Researcher: The target is a DUF4258 domain-containing protein from the DPANN group: MRIIITNHANERMRLYNISKAQVFEAINTPDNVILGHSGRKIAQKRINSHILRIIIEERYGITKVITVYKAGSDRYEV

The starting binder is a nanobody: EVQLVESGGGLVQPGGSLTLSCAASGSISSNSNMAWYRQAPGKKRELVAGIFSDGMAVPADSVKGRFTISRDNAKNSVYLQMNSLRAEDTAVYYCAVKDVSSLGRVHWGQGTLVTVSS

Predicted complex (target, then binder):
Amino acid sequence: MRIIITNHANERMRLYNISKAQVFEAINTPDNVILGHSGRKIAQKRINSHILRIIIEERYGITKVITVYKAGSDRYEV
Amino acid sequence: EVQLVESGGGLVQPGGSLTLSCAASGSISSNSNMAWYRQAPGKKRELVAGIFSDGMAVPADSVKGRFTISRDNAKNSVYLQMNSLRAEDTAVYYCAVKDVSSLGRVHWGQGTLVTVSS
Repeated sequence: MRIIITNHANERMRLYNISKAQVFEAINTPDNVILGHSGRKIAQKRINSHILRIIIEERYGITKVITVYKAGSDRYEV
Repeated sequence: EVQLVESGGGLVQPGGSLTLSCAASGSISSNSNMAWYRQAPGKKRELVAGIFSDGMAVPADSVKGRFTISRDNAKNSVYLQMNSLRAEDTAVYYCAVKDVSSLGRVHWGQGTLVTVSS
């Protein structure tokens, strides 16, 4: 029912110059979604020469963006 | 099955305005994210503006201050108000809807053409 971007994720977005539109795009139309531990998922989206990685937690109708970062496109697959 | 119908496209002069509408039919959750994308000839489809299920609008940098996305959950509809149109805004505009879940499907409309030309 709601999306929450944590304070930590907002700080990482500012640090790495990641826009809310880029976060939306990665969540909405990911290139890949990796299933993680304890209900966490990693949405991945290629942005230029980097992969945007969005760690999300989906529980009780809430999607929480835990953190975000950019990675080299050829080194953070899987 | 969700079906999306865009409307409001057309020919408009530079500096003009246009309002796109997209109505969803079928079963759609009020928790779905909605968005407008566009694709110009020879280019990849790009996000124009998204709106989260809580109403938070996230316009792309290229359209900030000119385009406004909004939604009406009672009508299962999303709108794009386009102002100060430029030639580079010429594209086919697509409505998209996705459940909040990252594993949900994205449903796409057929597209509506916007042409900005003198």

Where do they meet?

Modeller: The structures and binding effects here are all computed, not measured. Numbering runs sequentially along each chain, without an antibody scheme. Binder N33, A35, L47, F52 and V58 surround F24 on a target helix. Binder N31 and S53 meet target M1, while binder K98 and W108 reach target N28 and T29, respectively. In CDR3, S102 and L103 lie against the target's strands.

Researcher: Binder S102 hydrogen-bonds to target E58 through both backbone and side chain. Is S102I predicted to be beneficial, detrimental or neutral?

Modeller: Beneficial, and it becomes the baseline for comparison. Isoleucine keeps the backbone bond and nestles among target I27, V33, K41, I56 and E58. Binder N33 also gains a hydrogen bond to target M1's backbone. Covering this largely nonpolar patch probably outweighs losing the hydroxyl.

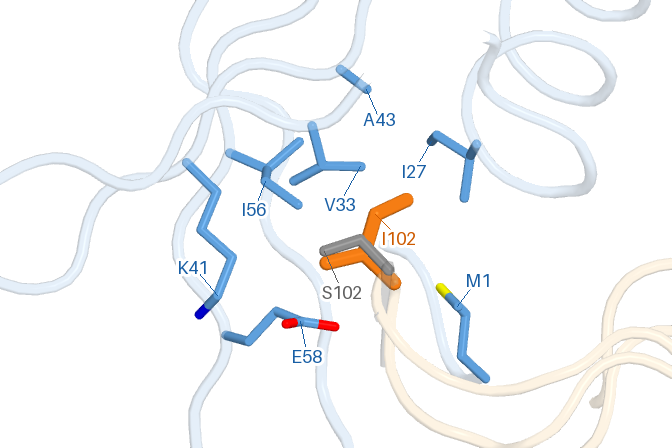
S102I near target I27, V33, K41, I56 and E58, with the old side chain gray, the new one orange and target residues blue. In every panel, a dashed line is a polar contact in that particular model; the discussion ignores those that don't recur across predictions.

Researcher: With binder I102 on that patch, could I102N boost binding?

Modeller: No, predicted binding falls sharply, and no reliable bound arrangement emerges. Asparagine is similar in size but polar, so the patch seems to need a hydrophobic side chain.

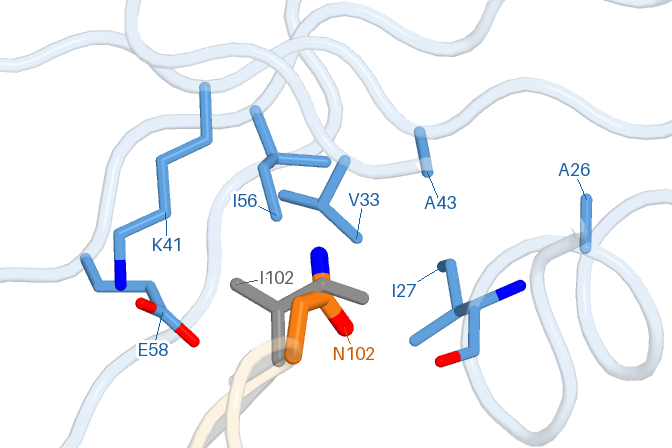
I102N beside target I27, V33, K41, I56 and E58.

Researcher: S32 in CDR1 only grazes target M1. Does S32Y hurt or help?

Modeller: It hurts in the predictions. Tyrosine finds no stable partner. Binder V100 gains a backbone hydrogen bond to target T63, but binder N31, N33 and S53 all lose theirs to target M1. The ring may displace the loops around the target's N-terminus.

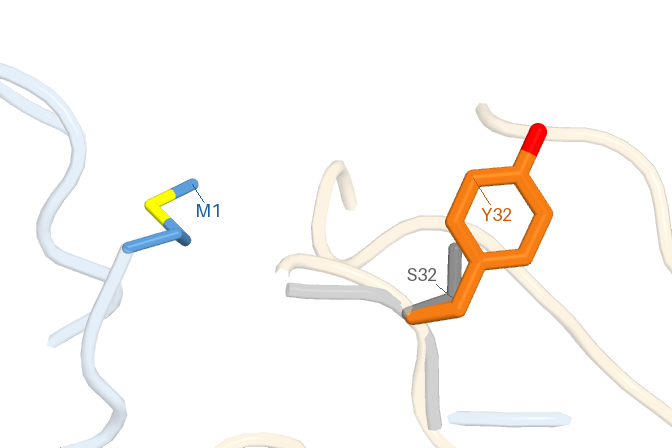
S32Y with target M1.

Researcher: V58 in CDR2 rests against target K20, A21 and F24. Does V58E leave binding unchanged?

Modeller: No, modelled binding goes down. The glutamate touches the same residues, while binder Y37 gains a hydrogen bond to target T29 and binder N33 loses its bond to target M1. No salt bridge to target K20 appears, so the charge may be partly buried without compensation.

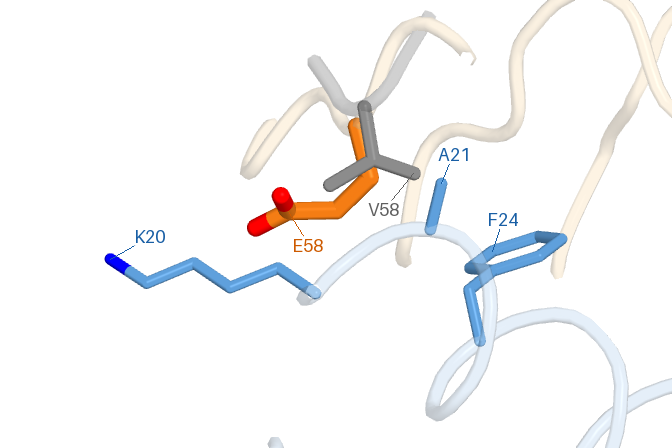
V58E against target K20, A21 and F24.

Researcher: Binder N31 bonds to target M1, backbone to backbone. Is binding enhanced by the N31D variant?

Modeller: No, it is predicted to be essentially unaltered, so N31 stays. Aspartate keeps that bond and touches target R2. At target N28, binder N33 gains contact and binder K98 loses a hydrogen bond. Aspartate's resemblance to asparagine probably preserves the loop's shape.

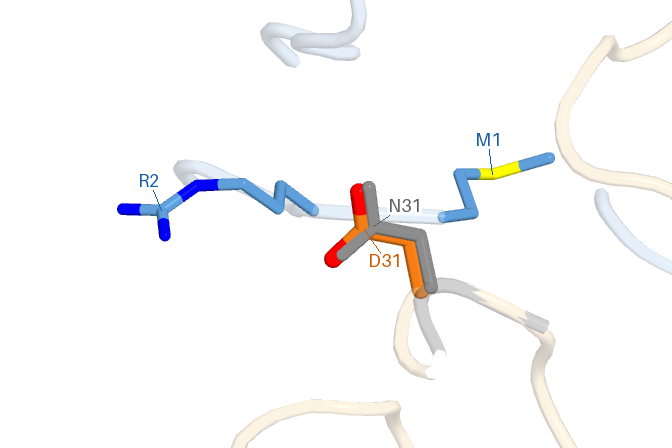
N31D beside target M1 and R2.

Researcher: Binder S101 only brushes target M1 and E58. Which label fits S101G: beneficial, detrimental or neutral?

Modeller: Neutral, as computed, and the baseline remains S102I alone. Glycine's contacts are just as faint, suggesting the serine side chain contributes little. Binder N33 loses its bond to target M1, with no evident net cost.

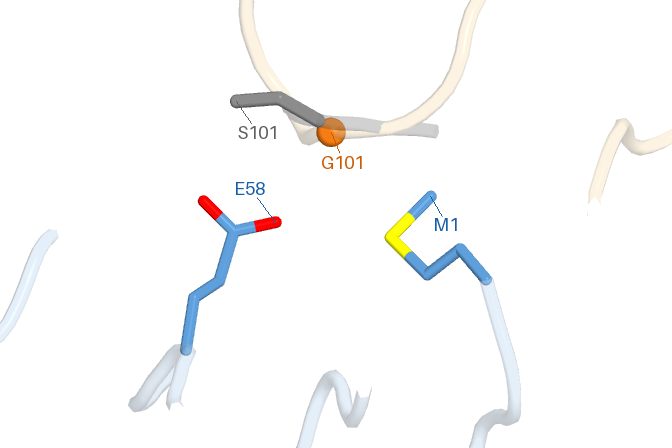
S101G with target M1 and E58.

Researcher: Back at binder N31 and its backbone bond to target M1, could N31P strengthen binding?

Modeller: No, it is expected to weaken it greatly. Proline touches target M1 without that bond. Binder N33 and V100 gain some packing, but binder N33, S53 and K98 lose hydrogen bonds to target M1, R2 and N28, respectively. Proline's constrained backbone may distort CDR1 and unsettle its neighbours.

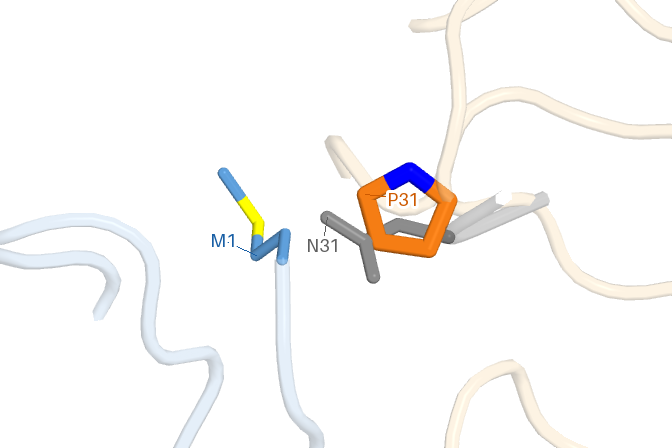
N31P beside target M1.

Researcher: Binder V58 sits on target K20, A21 and F24. Does V58L help or hurt?

Modeller: It hurts predicted binding. Leucine keeps target K20 and F24 but loses A21. Since glutamate also does worse, this spot probably suits a short side chain, and being hydrophobic is not enough.

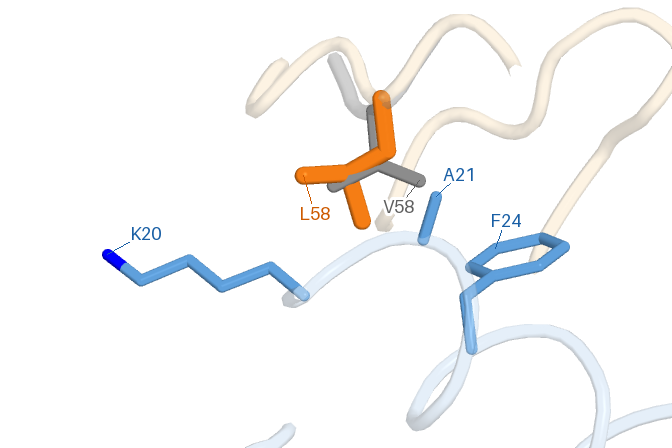
V58L with target K20, A21 and F24.

Researcher: N33 in CDR1 bonds to target M1's backbone and touches target F24. Is binding unchanged with N33Y?

Modeller: No, computed binding drops steeply, and the binder cannot be placed with confidence. Tyrosine may be unable to reproduce the small amide's bonding between the target's terminus and helix.

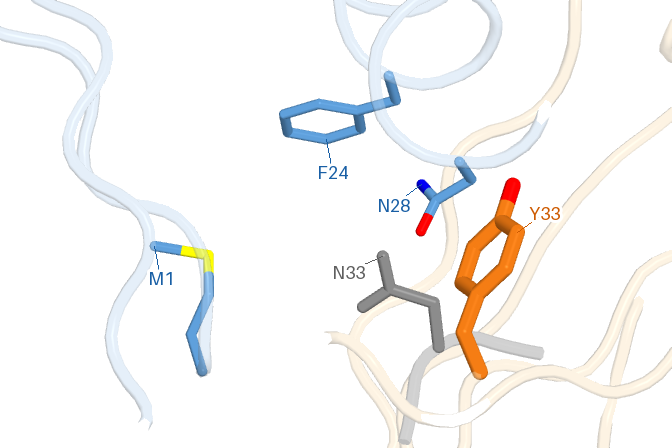
N33Y near target M1, F24 and N28.

Researcher: F52 in CDR2 lies against target I3 and F24. Does F52W enhance binding?

Modeller: Yes, predicted binding is enhanced, making F52W/S102I the baseline. Tryptophan keeps both contacts and reaches target I27, so its larger ring plausibly covers more hydrophobic surface. Binder Y37 now touches and hydrogen-bonds to target T29. At target N28, binder N33 gains contact while binder K98 loses its bond.

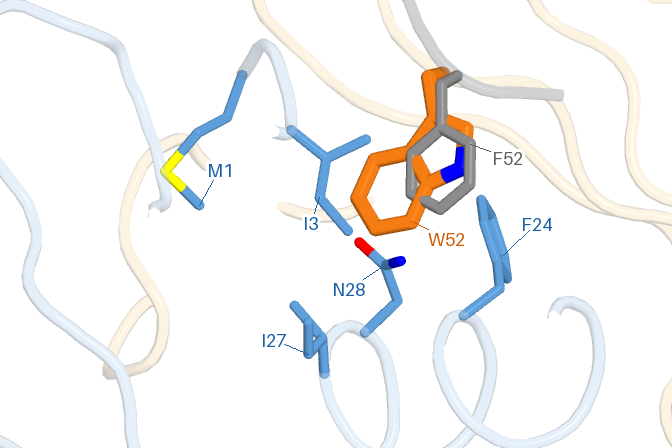
F52W among target I3, F24 and I27.

Researcher: Binder N33 now bonds to target M1 and N28 and still touches target F24. Is N33W beneficial, detrimental or neutral?

Modeller: Strongly detrimental in the predictions, with no trustworthy structure to inspect. As with tyrosine, I suspect the ring cannot replace asparagine's hydrogen bonds, and it may crowd the site.

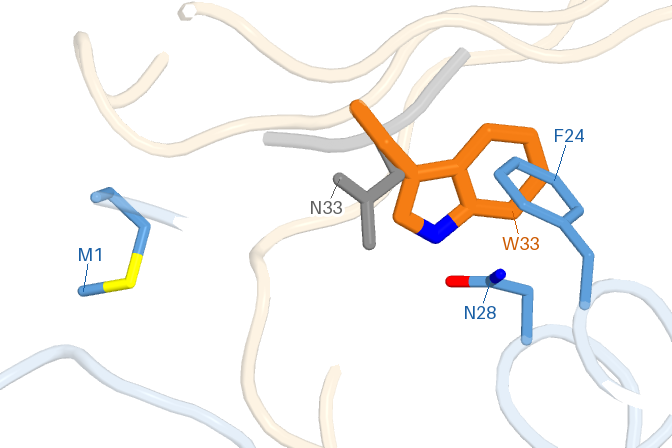
N33W near target M1, F24 and N28.

Researcher: Binder S101 still only skims target M1 and E58. Could S101G boost binding on this baseline?

Modeller: Yes, it is predicted to, and F52W/S101G/S102I becomes the baseline. Glycine itself hardly touches the target. However, binder D54, M56 and V100 gain contacts with target R2, I3 and M1, respectively, while binder L103 leaves target K41. A more flexible CDR3 may let the interface settle differently. The same mutation is neutral alongside binder F52, so its value appears to depend on W52.

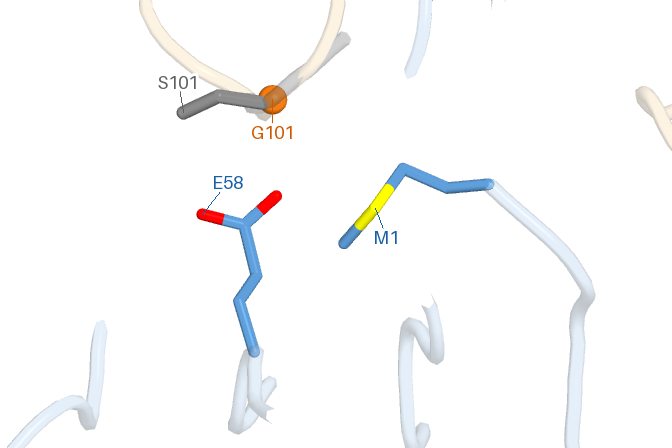
S101G shown with target M1 and E58.

Researcher: V106 in CDR3 rests on target T29. Does V106H hurt or help?

Modeller: It hurts modelled binding badly. The complex is too uncertain for contacts to explain why, though a larger, polar ring may fit poorly against this target loop.

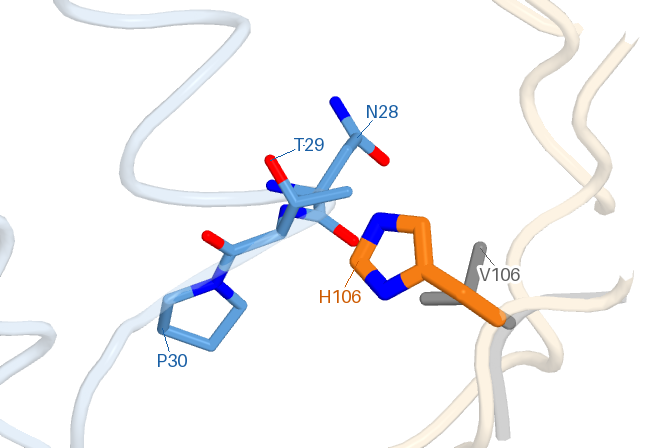
V106H laid onto the baseline's pose, near target N28, T29 and P30.

Researcher: At that same contact with target T29, does V106Y leave binding unchanged?

Modeller: No, predicted binding goes far down. Tyrosine touches target N28 and T29, but binder Y37 loses its hold on T29, and binder N33 its bond to target M1. Both rings do poorly, suggesting limited room here.

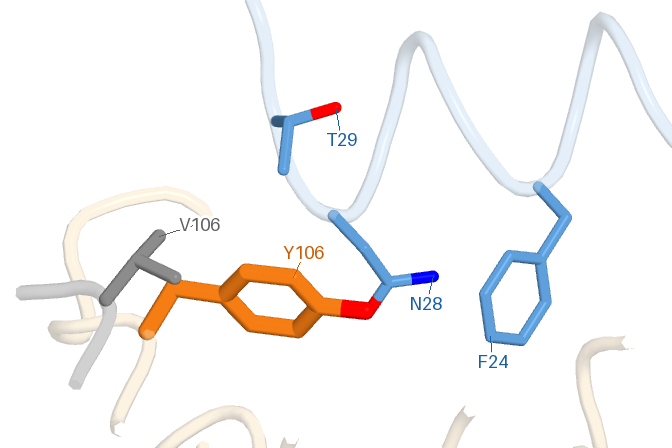
V106Y beside target F24, N28 and T29.

Researcher: Binder N31 retains its backbone bond to target M1. Is binding enhanced by N31V?

Modeller: No, it is greatly diminished in the model. Valine makes no lasting contact, binder N33 and S53 lose bonds to target M1 and R2, respectively, and binder Y37 loses packing against target T29. Asparagine and aspartate readily adopt backbone shapes that valine and proline resist, which could explain the pattern at this position.

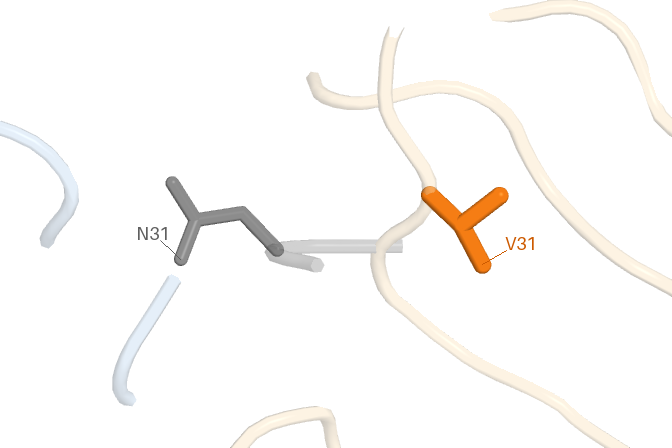
N31V with the old binder laid onto the new pose and no target residue close enough to draw.

Researcher: Binder L103 contacts target V33. How would you label L103M: beneficial, detrimental or neutral?

Modeller: Detrimental, by prediction. Methionine still touches target V33, while binder M56 loses target I3. The local contacts offer no clear explanation.

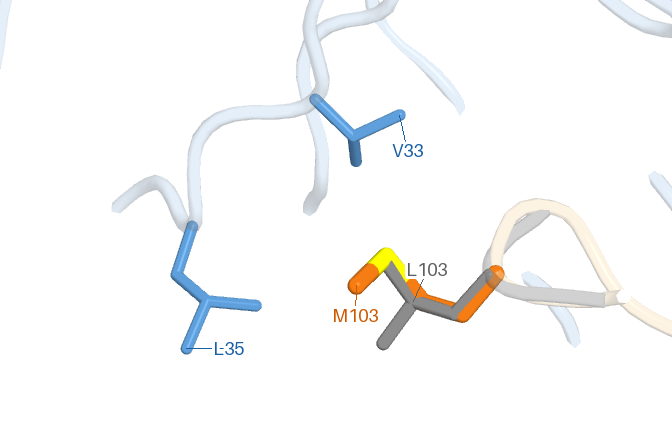
L103M near target V33 and L35.

Researcher: S53 in CDR2 touches target M1 and bonds to the backbone of target M1 and R2. Could S53Y boost binding?

Modeller: No, a large loss is predicted. Tyrosine gives up those bonds and merely grazes target E57. Binder N33 loses its bond to target M1, and binder D54 and M56 lose target R2 and I3. The ring probably cannot fit where serine's hydroxyl meets the target backbone.

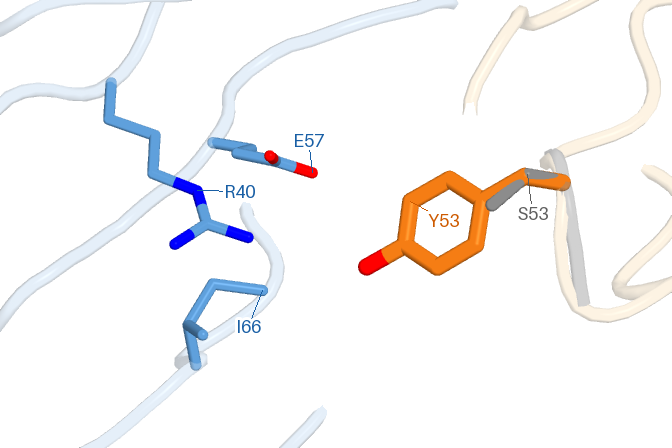
S53Y with target R40, E57 and I66, the old binder laid onto the new pose.

Researcher: Binder N33 still links target M1, F24 and N28. Does N33T leave binding as it is?

Modeller: No, computed binding falls a long way, with no dependable placement of the binder. Threonine is small, so bulk alone cannot explain all the losses here. The reach and bonding geometry of asparagine's amide probably matter.

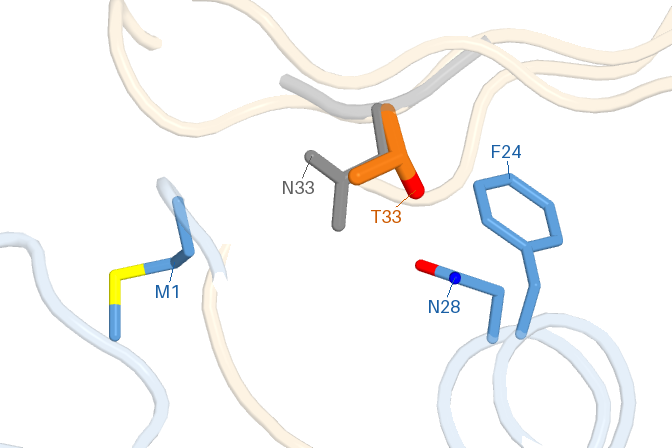
N33T laid onto the baseline's pose, with target M1, F24 and N28.

Researcher: Which variant comes out best overall?

Modeller: F52W/S101G/S102I, which has a confidently modelled interface and is predicted to bind far better than the start: EVQLVESGGGLVQPGGSLTLSCAASGSISSNSNMAWYRQAPGKKRELVAGIWSDGMAVPADSVKGRFTISRDNAKNSVYLQMNSLRAEDTAVYYCAVKDVGILGRVHWGQGTLVTVSS

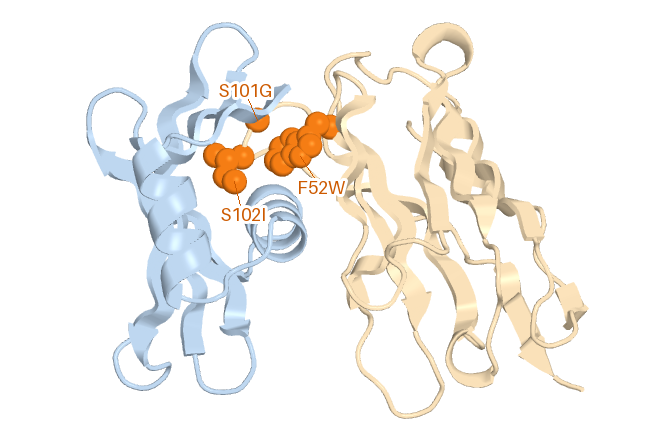
The final complex, with the target pale blue, the binder pale orange and the side chains changed by F52W/S101G/S102I as orange spheres.

Researcher: What does this target want from a binder?

Modeller: The predictions favor two hydrophobic anchors: binder W52 against target I3, F24 and I27, and binder I102 among target I27, V33 and I56. With both present, they favor glycine at binder position 101. They also favor small polar residues along the target's N-terminal backbone: asparagine or aspartate at binder position 31, asparagine at 33 and serine at 53. Around these, binder L47 and V58 cover the helix, binder L103 meets target V33, and binder Y37, V106 and W108 gather at target T29.

On the binder, they argue against a polar residue at 102, aromatic rings at 32, 33, 53 or 106, longer side chains at 58, and proline or valine at 31. Even the modest-looking N33T and L103M are predicted to cost binding, so side-chain shape appears to matter alongside chemical class.